User: What chemical problem does this site on a putative phage tail assembly chaperone from Escherichia coli pose for an antibody Fv?

Target sequence: MTFIPTVKAYNDLQNDFMPDNKIAPLKNYLRRIVIKEHRDLLNQLLEKPGMPASLATAVNNEFVPEVEITVKK

Starting Fv: VH: EVQLVESGGGLVQPGGSLRLSCAASGFTSSRSMSHWVRQAPGKGLEWVAGIYHGDGKTYYADSVKGRFTISADTSKNTAYLQMNSLRAEDTAVYYCARGEGLYDMTPIYWGQGTLVTVSS VL: DIQMTQSPSSLSASVGDRVTITCRASQDVFNFLAWYQQKPGKAPKLLISWASRLQSGVPSRFSGSGSGTDFTLTISSLQPEDFATYYCQQVFSTTSTFGQGTKVEIK

Backbone model:
């Protein structure tokens, strides 16, 4: 399964993820970044218990956000 | 490097109050949680309270709800634990701890602990 | 609150042994589970986050597995410096909880 993380999608996850709301933001993040060819496969996998958390963990272990070193760029 | 330093521990009589402080230095994210975790002598770890710096919401263990208040001052990069109506069973080393990142609210950084003794 | 139960409460093992510690949650915590090592007089040290993600600087002999309600910390070849007490912590709920701890003693 192929994902293309983006800064926008990662920021949306940051804004949605809360101490009392964790799973839905992870599902939404995965849906935003999966390649078109794998959307149906993803939706099937997301029905399995624990899959949203496991997939998001795997993706973000590989993803390193491009953080600006300076504030004014 | 992130460092956490607790202060405010000491000896207090039952029914008394103490305020603990946790000063953070180094880079810390506003989208993380601060935690207080205590450990009674010879016992295990007990999570006590948490505050999410992003919205200021607070969370408490049932054992301290109504007696303890966690708060934070973003301008001082400091979290606090106000402890009221203290009991002998509150005697413990109190650690502050903090998560690092957005969806990893796991305590990564820990202070050295400050001892609170509640005794007549 | 979600109760976390560790097994065993204590164990003795020899250097080189494979050590397994289990942690059971009273309800589903997905993979929001951490493992800590604590030595006497010291603050806890994070070993594993997200049930299986090894923290930077932690020896590869440590590993974590599981999801849902049943989790395992494994030390593949016990070393003398691994004498410590180990804790699991669920970080799924807004009211986090620790297991009661497992004391590992070296024979």
């Amino acid at each position: 399964m192929t994902f293309i993380p983006t800064v926008k999608a990662y920021n949306d996850l940051q804004n949605d993820f809360m101490p009392d709301n964790k799973i839905a933001p992870l599902k939404n993040y995965l849906r935003r970044i999966v390649i078109k060819e794998h959307r149906d496969l993803l939706n099937q996998l997301l029905e399995k218990p624990g899959m949203p958390a496991s997939l998001a963990t795997a993706v973000n272990n590989e993803f390193v956000p491009e953080v600006e070193i300076t504030v004014k760029k | 490097e992130v460092q956490l330093v607790e202060s405010g521990g000491g000896l207090v009589q039952p029914g008394g109050s103490l305020r603990l402080s946790c000063a953070a230095s180094g880079f810390t994210s506003s989208r993380s949680m601060s935690h207080w975790v205590r450990q009674a002598p010879g016992k295990g770890l007990e999570w006590v309270a948490g505050i999410y710096h992003g919205d200021g919401k607070t969370y408490y263990a049932d054992s301290v709800k109504g007696r303890f208040t966690i708060s934070a001052d973003t301008s001082k990069n400091t979290a606090y634990l106000q402890m009221n109506s203290l009991r002998a069973e509150d005697t413990a080393v109190y650690y502050c701890a903090r998560g690092e990142g957005l969806y990893d609210m796991t305590p990564i950084y820990w202070g050295q602990g400050t001892l609170v003794t509640v005794s007549s | 609150d979600i109760q976390m139960t560790q097994s065993p409460s204590s164990l003795s093992a020899s250097v080189g042994d494979r050590v397994t510690i289990t942690c059971r949650a009273s309800q589903d915590v997905f993979n929001f589970l951490a493992w800590y090592q604590q030595k006497p007089g010291k603050a806890p040290k994070l070993l594993i986050s997200w049930a299986s993600r090894l923290q930077s600087g932690v020896p590869s002999r440590f590993s974590g597995s599981g999801s849902g309600t049943d989790f395992t910390l494994t030390i593949s070849s016990l070393q003398p410096e691994d004498f410590a007490t180990y804790y699991c912590q669920q970080v799924f709920s807004t009211t986090s909880t620790f297991g009661q701890g497992t004391k590992v003693e070296i024979k």

Expert: The site mixes greasy and polar chemistry across helices and loops. The target's Phe17, Met18, Pro19 and Ile23 offer hydrophobic surface, while its Asp20, Lys22 and Thr57 need polar partners or water. A binder has to cover the former without stranding the latter. Every structure and binding effect here is computed, not measured. Numbering is sequential along each chain, and each variant is compared with the parent, the best design so far.

User: Does light Phe30Gln favour binding or disfavour it?

Expert: Neither, the prediction suggests. In CDR-L1, Phe30 rests against the target's Ile23 and Gly50, and glutamine keeps only Gly50. The ring's contact with Ile23 seems dispensable, and the parent stays.

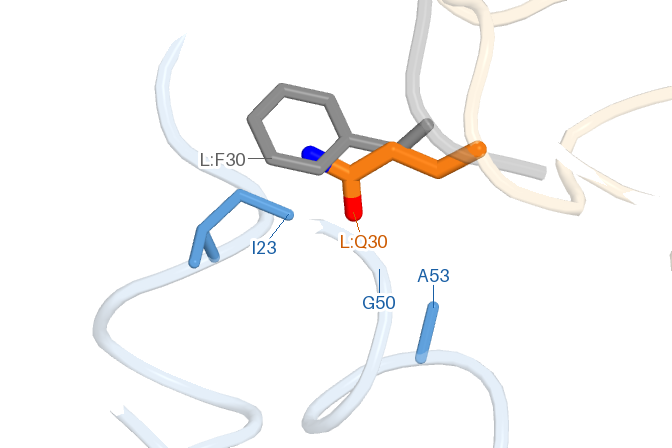
Light Phe30Gln beside target Ile23, Gly50 and Ala53, with the old side chain gray, the new one orange and the target's residues blue. The close-ups each come from a single predicted structure, whose polar contacts are dashed; a bond that most other predictions lack is treated as absent in the text.

User: Is binding lost with heavy Arg31Glu?

Expert: Yes, predicted binding declines. This CDR-H1 arginine hydrogen-bonds to the backbone of target Gln14 and lies against Asn15. The variant has no reliable pose, but a shorter side chain that cannot donate a hydrogen bond is plausibly a poor substitute. Arg31 is kept.

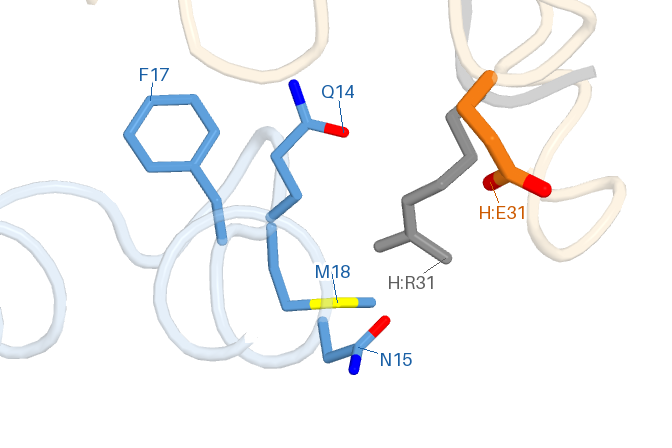
Heavy Arg31Glu with target Gln14, Asn15, Phe17 and Met18.

User: Does heavy Met105Val leave binding unchanged?

Expert: No, modelled binding goes down. Met105, in CDR-H3, spans the target's Phe17, Met18 and Pro19. With valine the complex cannot be placed confidently; perhaps a short, branched side chain lacks methionine's reach. The swap is dropped.

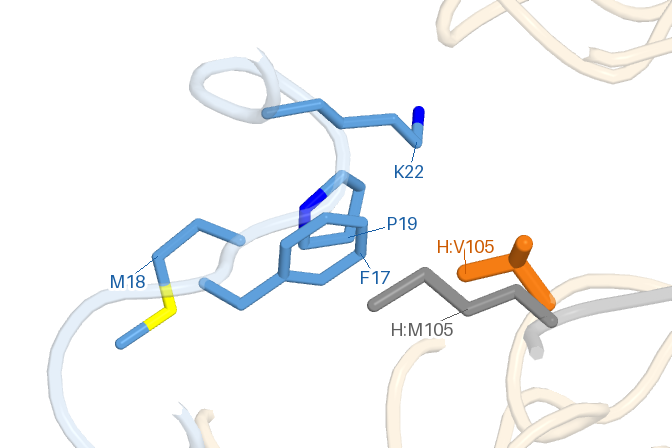
Heavy Met105Val, laid onto the parent's pose, with target Phe17, Met18, Pro19 and Lys22.

User: Do light Phe32Val, Arg53Asn and Val91Glu together favour binding or disfavour it?

Expert: They strongly disfavour it in the prediction. In the parent, Phe32 of CDR-L1 packs against target Phe17, Lys22 and Ile23, Arg53 of CDR-L2 grazes Asn61, and the backbone of Val91 in CDR-L3 hydrogen-bonds to Lys22. No dependable pose emerges. Removing the ring or adding a charge near it could each be costly, but the swaps cannot be separated, and none is kept.

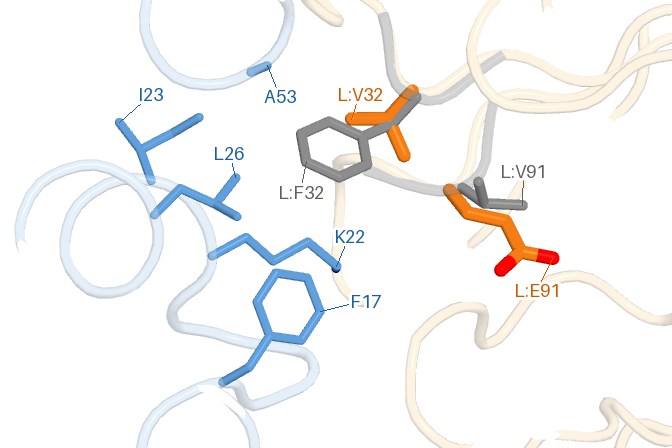
Light Phe32Val and Val91Glu, laid onto the parent's pose, with target Phe17, Lys22, Ile23, Leu26 and Ala53.

User: Is binding lost with heavy Tyr103Arg plus light Asn31Thr and Phe92Tyr?

Expert: No, the prediction is a gain, and this becomes the parent. Heavy Tyr103 packs against target Tyr10, Leu13, Phe17 and Asn60, hydrogen-bonding to the last, whereas arginine finds no stable partner. Light Thr31 keeps the hydrogen bond to target Thr57 but loses Ala53, and light Tyr92 keeps the backbone bond to Lys22. Heavy Asp104 now meets target Pro19, while heavy Met105 leaves Phe17 and Met18. These contacts don't explain the gain, and no single swap can take the credit.

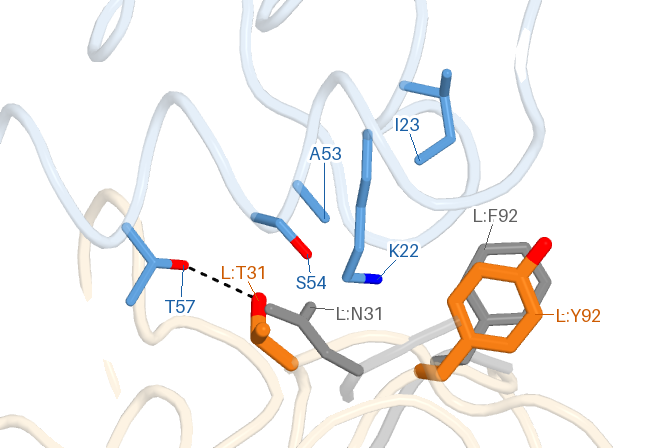
Light Asn31Thr and Phe92Tyr with target Lys22, Ile23, Ala53, Ser54 and Thr57.

User: Does heavy Asp104Gln leave binding unchanged?

Expert: No, computed binding goes up, and the swap is carried forward. In CDR-H3, aspartate touches only target Pro19. Glutamine lies along Phe17, Met18 and Pro19 and hydrogen-bonds to the Phe17 backbone. A longer, neutral amide probably suits this greasy loop because it can cover it and satisfy its backbone without burying a charge. Light Arg53 also gains a salt bridge to target Glu66.

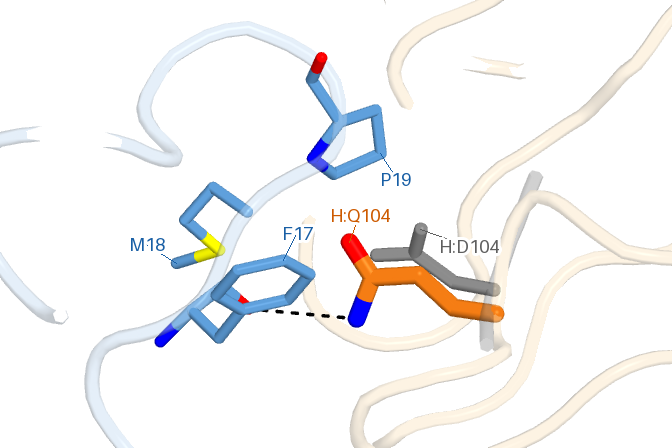
Heavy Asp104Gln with target Phe17, Met18 and Pro19.

User: Do heavy Tyr52Ala, Gly101Asp and Leu102Tyr favour binding or disfavour it?

Expert: They are predicted to disfavour it heavily. Tyr52 in CDR-H2 covers target Met18 and Pro19. In CDR-H3, Gly101 skims Gln14 and Phe17, and Leu102 nestles against Tyr10, Leu13, Gln14 and Phe17. The variant's pose is uncertain, so lost packing, added charge and crowding all remain possible causes. The parent stands.

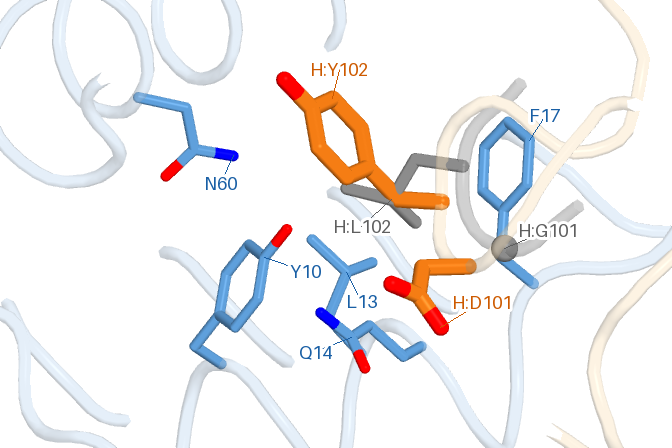
Heavy Leu102Tyr and Gly101Asp with target Tyr10, Leu13, Gln14, Phe17 and Asn60.

User: Is binding lost with light Phe32Leu?

Expert: Yes, predicted binding falls sharply. The ring contacts target Phe17, Lys22, Ile23 and Ala53, while leucine only brushes the first two. New contacts between light Ser56 and target Glu68 don't compensate. Hydrophobicity alone seems insufficient where a broad, flat ring fits, so Phe32 stays.

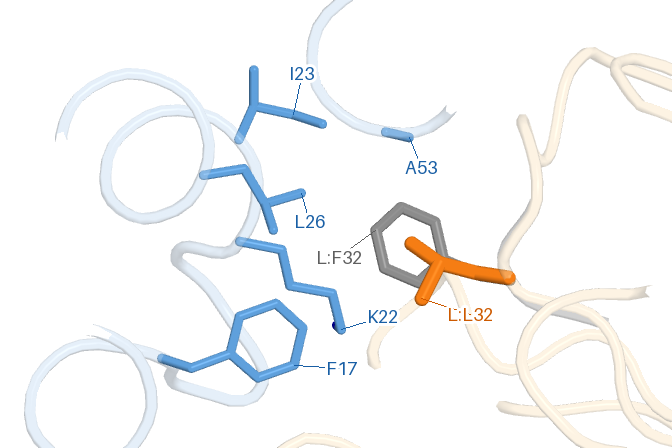
Light Phe32Leu with target Phe17, Lys22, Ile23, Leu26 and Ala53.

User: Does heavy Tyr52His leave binding unchanged?

Expert: No, modelled binding improves, giving a new parent. Histidine keeps tyrosine's contact with target Met18 and gives up Pro19, while light Phe32 gains target Leu26. The smaller ring may let the Fv settle more snugly, though that is an inference.

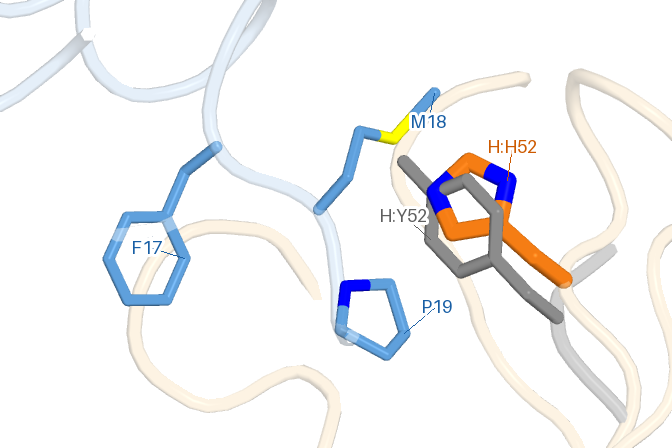
Heavy Tyr52His with target Phe17, Met18 and Pro19.

User: Does light Phe32Gln favour binding or disfavour it?

Expert: It greatly disfavours computed binding and is discarded. Phe32 now sits among target Phe17, Lys22, Ile23, Leu26 and Ala53, and glutamine yields no trustworthy pose. Taken with leucine, this suggests the pocket needs both the size and the nonpolar face of the ring.

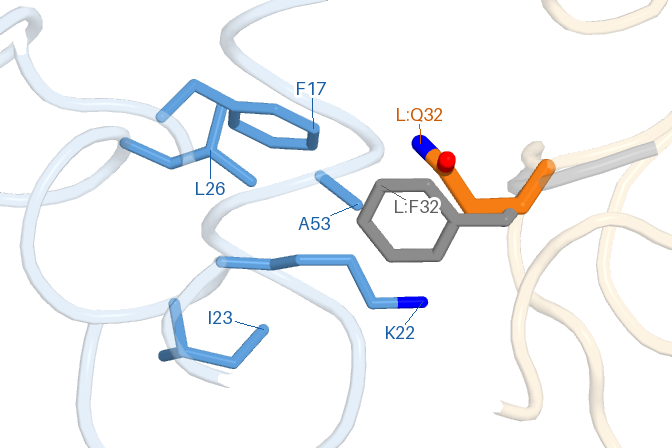
Light Phe32Gln with target Phe17, Lys22, Ile23, Leu26 and Ala53.

User: Is binding lost with heavy Gly101Ala and Leu102Phe plus light Ser56Asp?

Expert: Yes, the predicted decline is large. Heavy Ala101 presses on target Gln14, which glycine only skims. Heavy Phe102 keeps Tyr10, Leu13 and Phe17 but trades Gln14 for Asn60. In CDR-L2, Ser56 faintly touches target Glu66 and Glu68, and aspartate has no lasting contact. Extra bulk in CDR-H3 or repulsion from those glutamates could be responsible. None of the swaps is kept.

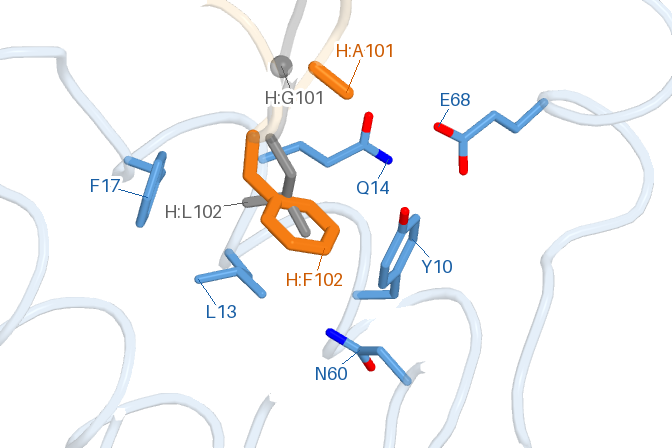
Heavy Leu102Phe and Gly101Ala with target Tyr10, Leu13, Gln14, Phe17, Asn60 and Glu68.

User: Does light Arg53Phe leave binding unchanged?

Expert: No, binding is expected to go down. In this parent, arginine hydrogen-bonds to the backbones of target Asn60 and Val64, and lies against Glu66 in a salt bridge. Phenylalanine merely rests on Asn61. Backbone carbonyls and a carboxylate presumably call for a positive donor, so Arg53 remains.

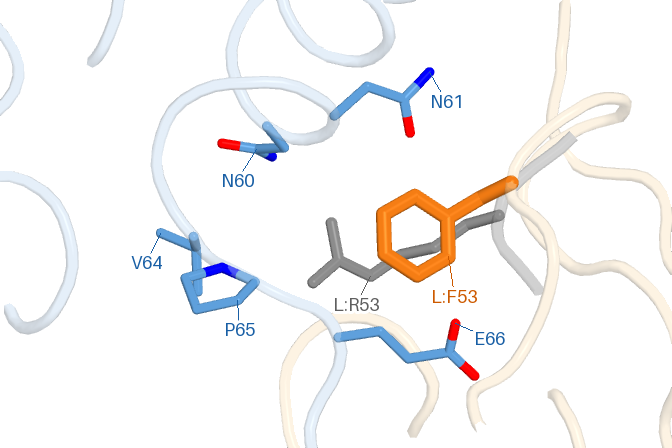
Light Arg53Phe with target Asn60, Asn61, Val64, Pro65 and Glu66.

User: Does heavy Leu102Glu favour binding or disfavour it?

Expert: The prediction disfavours it. Glutamate retains leucine's packing on target Tyr10, Leu13 and Phe17, hydrogen-bonds to Tyr10, and bonds to Gln14 through a backbone group. However, heavy Arg103 loses the salt bridge it has by now formed with target Glu66, and light Arg53 loses both bonds to the target's backbone. The new bonds probably cannot repay those losses and the cost of a charge in a greasy patch. Leu102 stays.

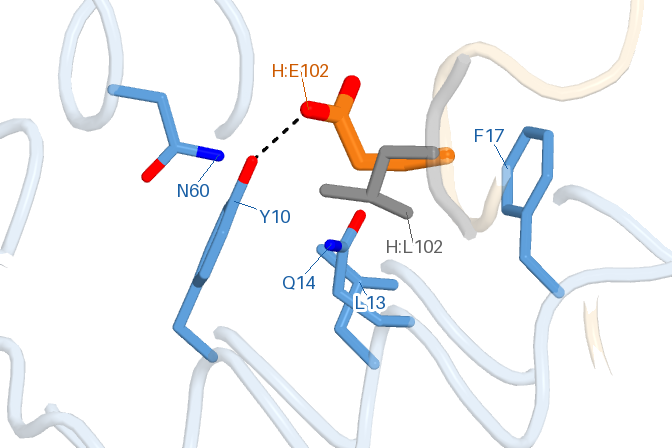
Heavy Leu102Glu with target Tyr10, Leu13, Gln14, Phe17 and Asn60.

User: Is binding lost with heavy Arg103Trp plus light Thr31Ile and Tyr92Lys?

Expert: Yes, modelled binding drops steeply. Heavy Trp103 has no steady contact to replace the bridge to target Glu66. Light Ile31 packs on target Ala53 and Thr57 but cannot make threonine's hydrogen bond. Light Lys92 keeps the backbone bond to target Lys22, though it brings a like charge nearby. Heavy Gln104 also stops packing on target Phe17 and Met18, and light Phe30 shifts from Pro49 to Ile23. The cause cannot be assigned to one swap, and the parent holds.

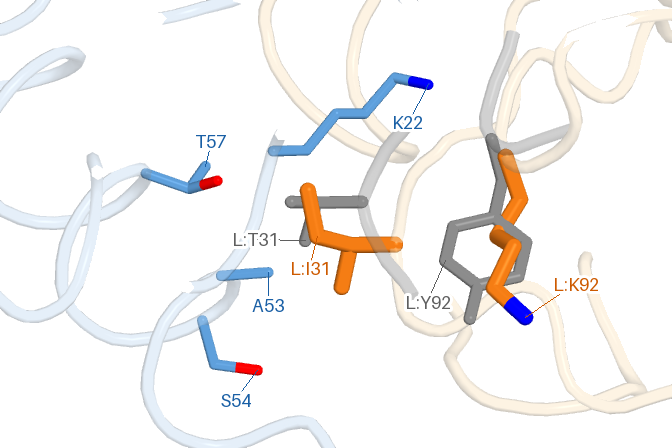
Light Thr31Ile and Tyr92Lys with target Lys22, Ala53, Ser54 and Thr57.

User: Does heavy Gly101Asn with light Arg53Asp and Ser93Asn leave binding unchanged?

Expert: No, predicted binding goes far down. Heavy Asn101 gains packing and a hydrogen bond with target Gln14, while light Asn93, in CDR-L3, loses serine's faint touch on Lys22. Light Asp53 gives up arginine's bonds to target Asn60, Val64 and Glu66, and only touches Asn61. Also gone are heavy Arg103's salt bridge, heavy Gln104's packing on target Phe17 and light Ser52's bond to target Asn61, although light Thr31 gains a bond to the target's Ala53 backbone. Charge reversal near Glu66 plausibly contributes, but it is not isolated. These swaps are dropped.

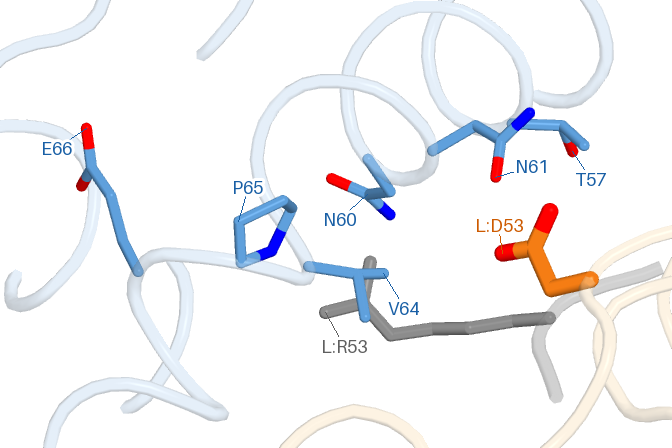
Light Arg53Asp with target Thr57, Asn60, Asn61, Val64, Pro65 and Glu66.

User: Which design comes out best?

Expert: The one carrying heavy Tyr52His, Tyr103Arg and Asp104Gln with light Asn31Thr and Phe92Tyr. It is predicted to bind far better than the start, with a confidently modelled interface.

Final Fv: VH: EVQLVESGGGLVQPGGSLRLSCAASGFTSSRSMSHWVRQAPGKGLEWVAGIHHGDGKTYYADSVKGRFTISADTSKNTAYLQMNSLRAEDTAVYYCARGEGLRQMTPIYWGQGTLVTVSS VL: DIQMTQSPSSLSASVGDRVTITCRASQDVFTFLAWYQQKPGKAPKLLISWASRLQSGVPSRFSGSGSGTDFTLTISSLQPEDFATYYCQQVYSTTSTFGQGTKVEIK

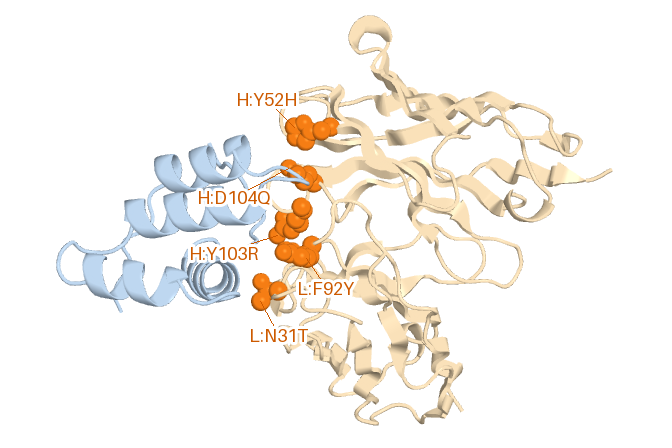
The whole final complex, with the target pale blue, the binder pale orange and side chains that differ from the start as orange spheres.

User: What does this target want from a binder?

Expert: The predictions favour close-fitting cover around the target's Phe17: an aromatic ring at light 32, leucine at heavy 102, a neutral amide at heavy 104 and, judging from the starting design, methionine at heavy 105. At heavy 52, histidine beats tyrosine against target Met18.

Around that core, they favour arginine at heavy 31 near target Gln14 and Asn15, and at light 53 facing Glu66 and the neighbouring backbone. Heavy Arg103 also pairs with target Glu66 and light Thr31 bonds to Thr57, though neither is tested alone. Light 91 and 92 hold target Lys22 through their backbones, and light 30 tolerates glutamine.

They argue against a smaller or polar side chain at light 32, glutamate at heavy 31 or 102, and giving up the positive charge at light 53. Enlarging heavy Gly101 also looks risky, although that evidence comes only from combined swaps.